# Designing a minibinder against the sheet of CyaY

The surface covered by this binder is mostly a run of β-strands, with adjoining loops, on CyaY, an iron-sulfur cluster assembly protein from Moritella. The binder is an 85-residue helical protein that meets this surface with its third and fourth helices.

Target sequence: MTDSEFHQQVDELLISFEEIIDDSDVELDYENSNSILTLYCRDGSQIILNKQTPLHQIWVATKTNGHHFELIHDVWVDNRTQQVLSAVLTDAVKNQGGENVSF

Starting binder: DSRKEFEKVIKLLEKLREEFKDNPEVFEQLEKIIRLLREFAASEDGEERRSLKYEIIPLLAGLMDVVDPEYDKVFKAVFSVLLSN

In silico complex, binder last:
Amino acid sequence: MTDSEFHQQVDELLISFEEIIDDSDVELDYENSNSILTLYCRDGSQIILNKQTPLHQIWVATKTNGHHFELIHDVWVDNRTQQVLSAVLTDAVKNQGGENVSF
Amino acid sequence: DSRKEFEKVIKLLEKLREEFKDNPEVFEQLEKIIRLLREFAASEDGEERRSLKYEIIPLLAGLMDVVDPEYDKVFKAVFSVLLSN
């Protein structure tokens, strides 16, 4: 995967997460700046997703952990825990504010 | 008080730094993180705080990749304080 393909894949993914939030009734604000997506959770905390282009990874910081996701067979998987990005994000939003949104 | 929470995690990082005093790469990265966290805790400017947060998070994540997972709870404590502020 080239750096350009990585950027396109991640940018499309982050847009899809924003669209899911927009289509929901949950209290979850977000900001995308310089390819960093910040979620402002209901408990006043944040979740931050950013690109790590040299590694072709998405790094996600939650209130409880830092995750390193790699694209494996079209699924973003944490290289340490084998957790799936969509599930980690769904659980973190619920943990950090009680909002239910499925990414 | 958020200043107390920052002092707690900074002390945890200082202890961790001393465990790596014979590893200059890790030691120096921990010193950088500690300095940036002190700057973050002292700042009242939202843009400066946001910029510092974006600088600190990749450094923390990078150290988690190089140090033994037994130290993860220190990094998780830092994430908890940083992302709550």

All structures and binding effects here are computed rather than measured, and they may be mistaken. Each round edits the template, meaning the best design so far, and is compared with it.

## 1. L83G

Problem: Binder Leu83, in helix 4, rests against target Ile48, Ala61 and Thr62 and forms a backbone-to-backbone hydrogen bond with Gln46. What does L83G do?

Solution: Predicted binding is greatly reduced, and the template stays. The variant cannot be placed reliably on the target. Glycine keeps the backbone's bonding groups but has no side chain, so the loss probably reflects missing nonpolar packing.

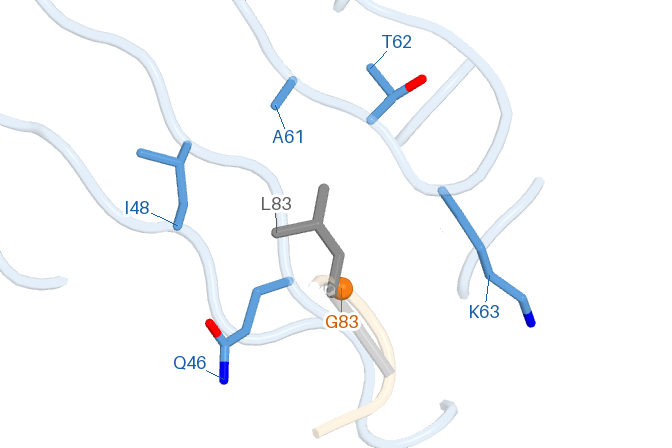
L83G is laid onto the template's pose near target Gln46, Ile48, Ala61 and Thr62, with the old side chain gray, the new residue orange and the target blue. The close-ups each come from a single predicted structure, whose polar contacts are dashed; the description keeps to bonds found in a majority of the models.

## 2. D72Y

Problem: Binder Asp72, also in helix 4, forms a salt bridge with Arg80 in a target loop. How does D72Y fare?

Solution: The predicted effect is strongly negative, so Asp72 remains. No dependable binding arrangement emerges. A bulky, neutral tyrosine cannot supply the charge that pairs with arginine, which is the likely cost.

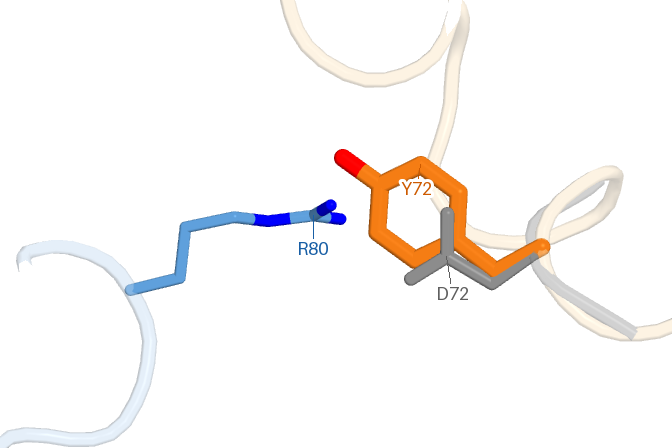
D72Y is laid onto the template's pose beside target Arg80.

## 3. L83Q

Problem: L83Q puts a side chain of similar size, tipped with an amide, where binder Leu83 meets target Ile48, Ala61 and Thr62. What follows?

Solution: Predicted affinity falls steeply, and the edit is dropped. The variant's position on the target is uncertain. Together with the glycine result, this suggests that the site needs nonpolar bulk, since an amide gives up water here with little in return.

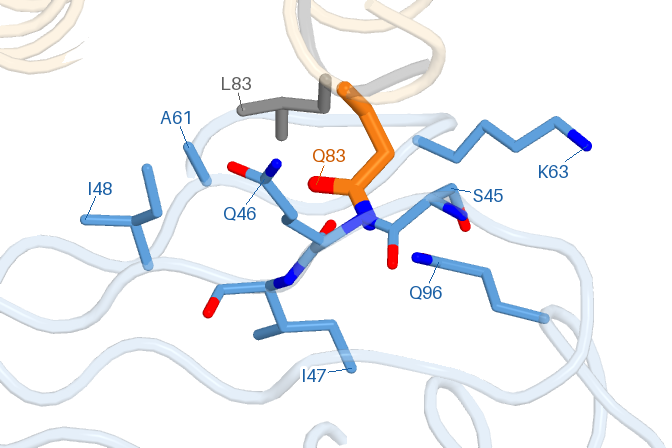
L83Q is overlaid on the template's pose among target Gln46, Ile48, Ala61 and Lys63.

## 4. A61S/L83I

Problem: Binder Ala61, in helix 3, touches target Trp59 and hydrogen-bonds through its backbone to His68, while Leu83 sits against Ile48, Ala61 and Thr62 of the target. What is the effect of A61S/L83I?

Solution: The pair is inferior by the score and is set aside. Its placement is too uncertain to read contacts from. Serine adds polarity beside an aromatic ring, and isoleucine branches closer to the backbone than leucine does. Either change could be responsible.

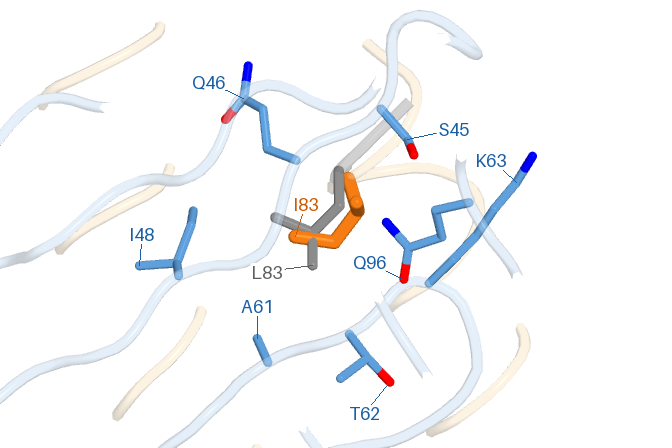
L83I is shown with target Gln46, Ile48, Ala61 and Thr62.

## 5. Y54F

Problem: Binder Tyr54, in helix 3, lies against target Ile36 and Ile48 and hydrogen-bonds to Thr38. What happens when Y54F removes its hydroxyl?

Solution: Predicted binding is reduced, and the template keeps tyrosine. The variant has no trustworthy docked position. Losing the bond to Thr38 with nothing to replace it may contribute, although this does not show that the hydroxyl is indispensable.

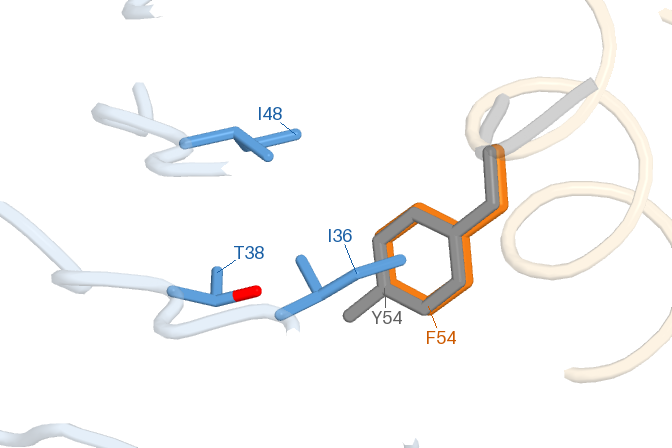
Y54F is shown beside target Ile36, Thr38 and Ile48.

## 6. D65M/S80G

Problem: Binder Asp65, in helix 3, touches target His68, and binder Ser80, in helix 4, shares a backbone hydrogen bond with target Lys63. How does D65M/S80G compare?

Solution: Predicted affinity rises sharply, and this design becomes the template. Met65 keeps the His68 contact and reaches target Leu55 and Trp59, while Gly80 preserves the backbone bond. Binder Met64 and Pro69 also engage target Arg80, and Leu83 adds packing with Gln46. Replacing a charge with a flexible nonpolar chain plausibly suits the patch around Trp59, but neither edit is tested alone, so they share the credit.

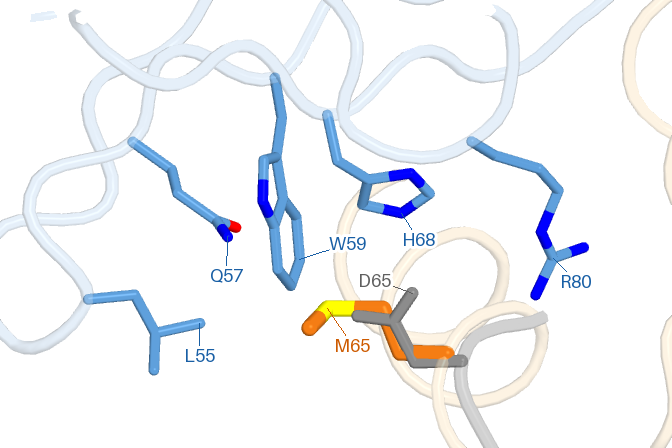
D65M is shown with target Leu55, Trp59, His68 and Arg80.

## 7. Q29T

Problem: Binder Gln29 lies in helix 2 and has no consistent contact with the target. What comes of Q29T?

Solution: Predicted binding is improved, and the edit joins the template. Thr29 makes no lasting contact either, so the interface does not explain the gain. An effect on the binder's own fold is possible.

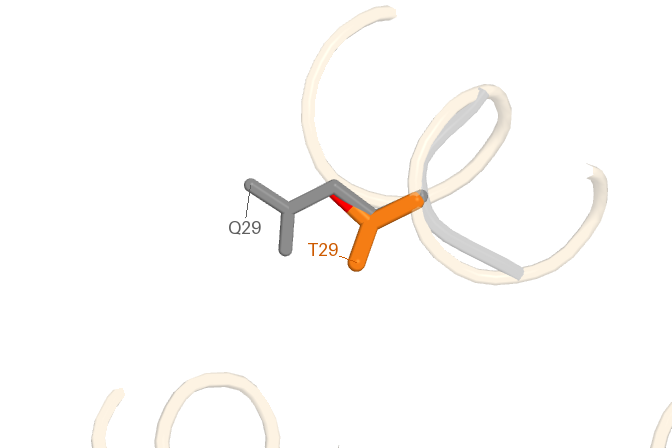
Q29T is shown with no target residue near enough to draw.

## 8. A61L

Problem: Binder Ala61 offers target Trp59 only a methyl group and bonds to His68 through its backbone. What does the larger side chain of A61L do?

Solution: The predicted effect is positive, and Leu61 is carried forward. It retains both interactions and extends to target Val60 and Gly66, probably filling space that alanine leaves open. The gain comes despite binder Ile57 losing touch with Ile48, Met64 with His68, and Leu83 with Lys63.

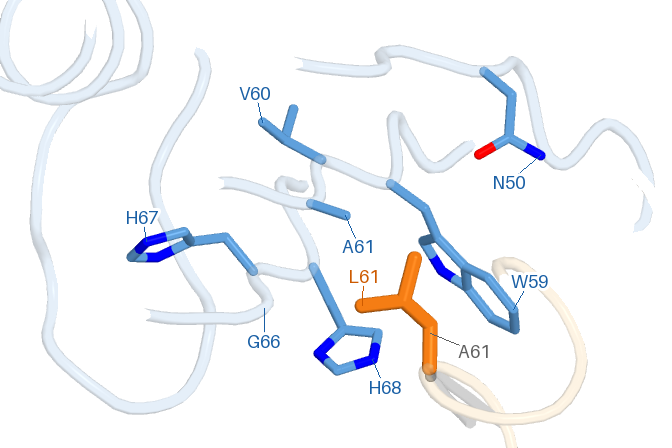
A61L is shown among target Trp59, Val60, Gly66 and His68.

## 9. L61V/M64I

Problem: Binder Leu61 covers target Trp59, Val60 and Gly66, and Met64, a helical turn away, also touches Gly66. How does L61V/M64I perform?

Solution: It is far inferior by the score, and the template stands. Val61 meets Trp59 and His68 but no longer reaches Val60 or Gly66. Ile64 touches Gly66, His68 and Arg80, while binder Pro69 parts from Arg80 and Lys76 from target Asn65. Valine's shorter reach may matter, and both new residues are β-branched, which helices tend to disfavor. Their effects cannot be separated.

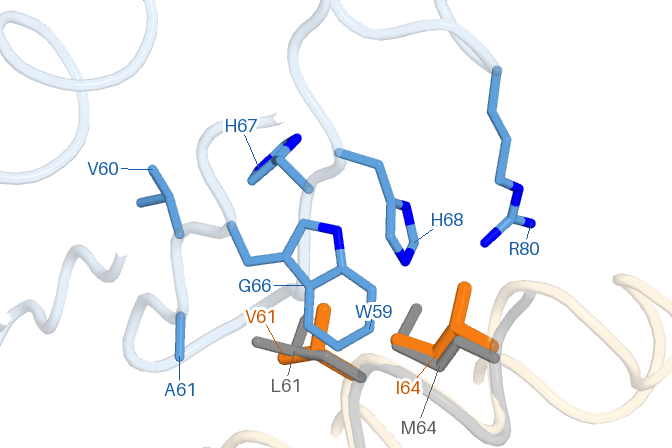
L61V/M64I is shown with target Trp59, Val60, Gly66, His68 and Arg80.

## 10. M64S

Problem: Binder Met64 leans on target Gly66. What is the result of M64S, which makes this side chain small and polar?

Solution: Predicted affinity falls, so methionine stays. Ser64 only grazes target His68 and Arg80, and binder Pro69 loses its contact with Arg80. Methionine's length probably lets it cover the backbone exposed at Gly66.

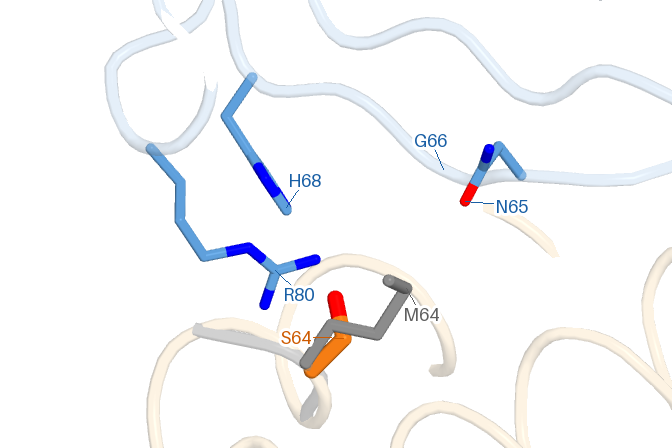
M64S is shown near target Gly66, His68 and Arg80.

## 11. L83N

Problem: Binder Leu83 now nestles among target Gln46, Ile48, Ala61 and Thr62. How does L83N, with a similar shape but a polar end, fare?

Solution: The predicted effect is heavily negative, and leucine is retained. Asn83 keeps the backbone bond to Gln46 and adds a hydrogen bond to the Thr62 backbone, but leucine's packing disappears. Binder Lys53 also loses packing with Gln46, and Leu61 with Val60. The new bond apparently cannot repay the lost nonpolar contact.

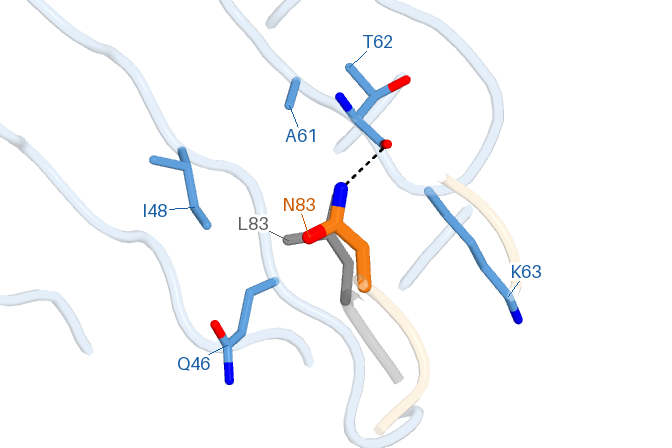
L83N is shown with target Gln46, Ile48, Ala61 and Thr62.

## 12. F79L

Problem: Binder Phe79, in helix 4, spreads its ring over target Ala61, Asn65 and Gly66. What does F79L change?

Solution: Predicted binding is essentially unchanged, and the template keeps Phe79. Of those partners, Leu79 holds only Asn65. Binder Ile57 regains Ile48, while Leu61 slips off Val60. The ring seems dispensable when another nonpolar group takes its place.

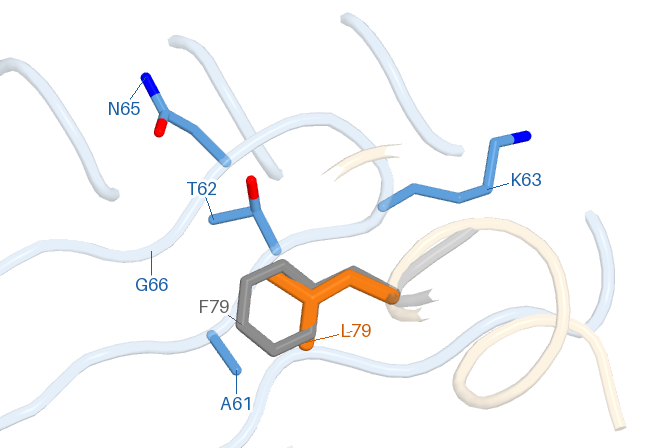
F79L is shown beside target Ala61, Asn65 and Gly66.

## 13. L61M

Problem: Binder Leu61 contacts target Trp59, Val60 and Gly66. What happens with the longer, unbranched chain of L61M?

Solution: Predicted affinity holds about level, so Leu61 remains. Met61 keeps those partners and the backbone bond to His68, and adds packing with target Ala61, His67 and His68. The neighboring contacts lost in round 8 return. Leucine may already capture most of what this site offers a nonpolar chain.

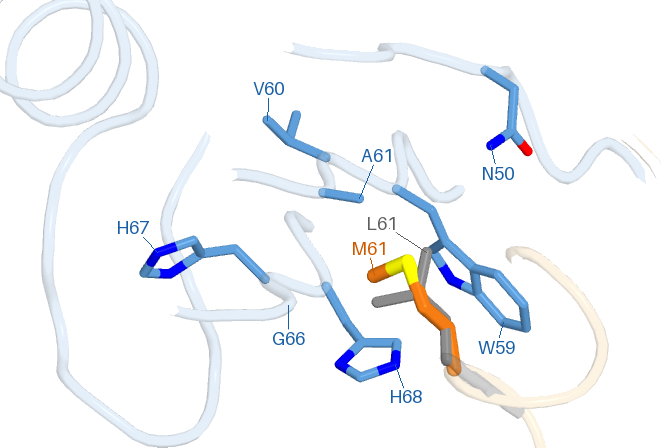
L61M is shown among target Trp59, Val60, Ala61, Gly66, His67 and His68.

## 14. L61Y

Problem: L61Y places a hydroxyl-bearing ring where binder Leu61 meets target Trp59, Val60 and Gly66. How does the design respond?

Solution: Predicted binding is severely reduced, and the edit is discarded. Tyr61 touches target Trp59, Ala61, Gly66, His67 and His68 and hydrogen-bonds to the backbone of Val60 and Ala61. However, binder Lys53 loses packing with Gln46, Ile57 with target Ala61, and Met64 with Gly66. The rigid ring may be too large to fit without displacing its neighbors.

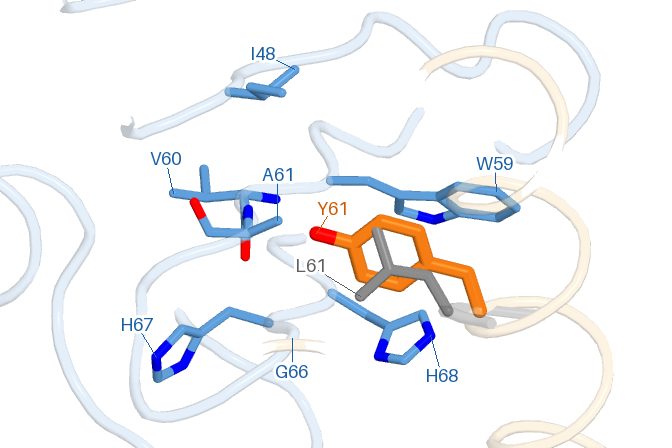
L61Y is shown with target Trp59, Val60, Ala61, Gly66 and His68.

## 15. P58F

Problem: Binder Pro58, in helix 3, just brushes target Asn50, Gln52 and Trp59. What does P58F bring?

Solution: The predicted effect is roughly neutral, and proline stays. Phe58 settles against target Ile36 and Asn50, but packing is lost between binder Lys53 and Gln46, Ile57 and target Ala61, and Leu61 and Val60. The gains and losses may cancel.

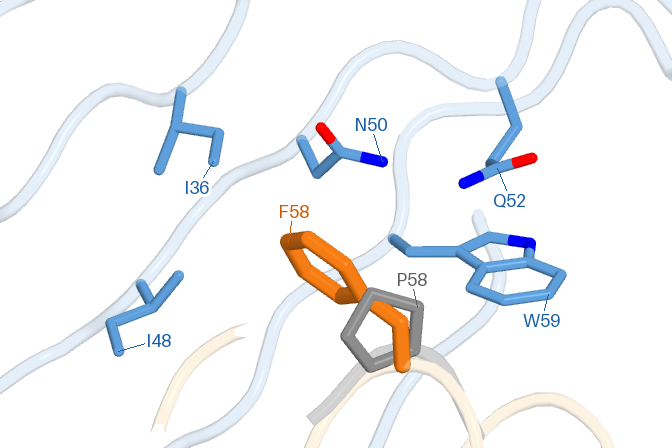
P58F is shown near target Ile36, Asn50, Gln52 and Trp59.

## 16. R50L

Problem: Binder Arg50, in helix 3, forms a salt bridge with target Glu31. What follows from R50L?

Solution: The variant is about equal by the score, and the template is kept. Leu50 makes only glancing contact with target Glu31 and Tyr40, while binder Lys53 and Leu61 lose packing with Gln46 and Val60, respectively. This salt bridge seems to contribute little, perhaps because water competes for both charges.

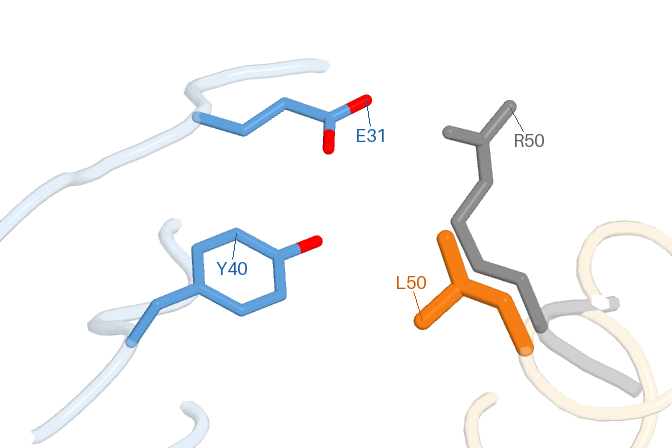
R50L is shown beside target Glu31 and Tyr40.

## 17. Y54L

Problem: Binder Tyr54 still covers target Ile36 and Ile48 and bonds to Thr38. How does Y54L compare?

Solution: Predicted binding is about unchanged, so Tyr54 remains. Leu54 touches both isoleucines, and binder Arg50 now hydrogen-bonds to target Thr38 and Tyr40, possibly compensating for the missing hydroxyl. Neither ring nor hydroxyl appears essential here. Phenylalanine is tested on an earlier template in round 5, so the two results are not directly comparable.

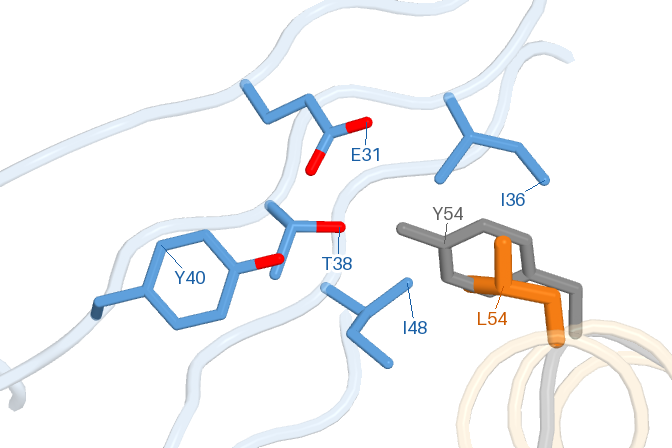
Y54L is shown with target Ile36, Thr38, Tyr40 and Ile48.

## What this target wants from a binder

The best design comes from round 8 and carries Q29T/A61L/D65M/S80G. Its predicted binding is greatly improved over the start, and its interface is modelled with confidence.

Final binder: DSRKEFEKVIKLLEKLREEFKDNPEVFETLEKIIRLLREFAASEDGEERRSLKYEIIPLLLGLMMVVDPEYDKVFKAVFGVLLSN

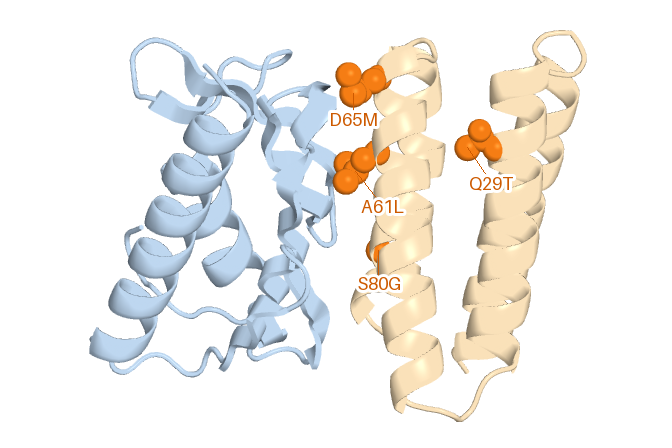
The final complex is shown with the target pale blue, the binder pale orange and the side chains that differ from the start as orange spheres.

The predictions favor nonpolar side chains of the right size across the sheet. Binder position 83 prefers leucine against target Ile48, Ala61 and Thr62. Position 61 suits leucine or methionine beside target Trp59 and Val60, and position 64 prefers methionine to serine over Gly66. Met65, reaching target Leu55 and Trp59, is favored together with Gly80, while Thr29 helps for reasons the contacts leave unexplained.

Among the charges, the predictions favor keeping binder Asp72 opposite target Arg80, whereas Arg50 is replaceable. Positions 54 and 79 tolerate leucine, and position 58 tolerates phenylalanine, all without gain.

The changes to avoid are glycine or an amide at 83, tyrosine at 61 or 72, serine at 64, the pairs A61S/L83I and L61V/M64I, and, at least in the starting design, phenylalanine at 54. In these predictions, a new hydrogen bond does not make up for disrupted nonpolar packing.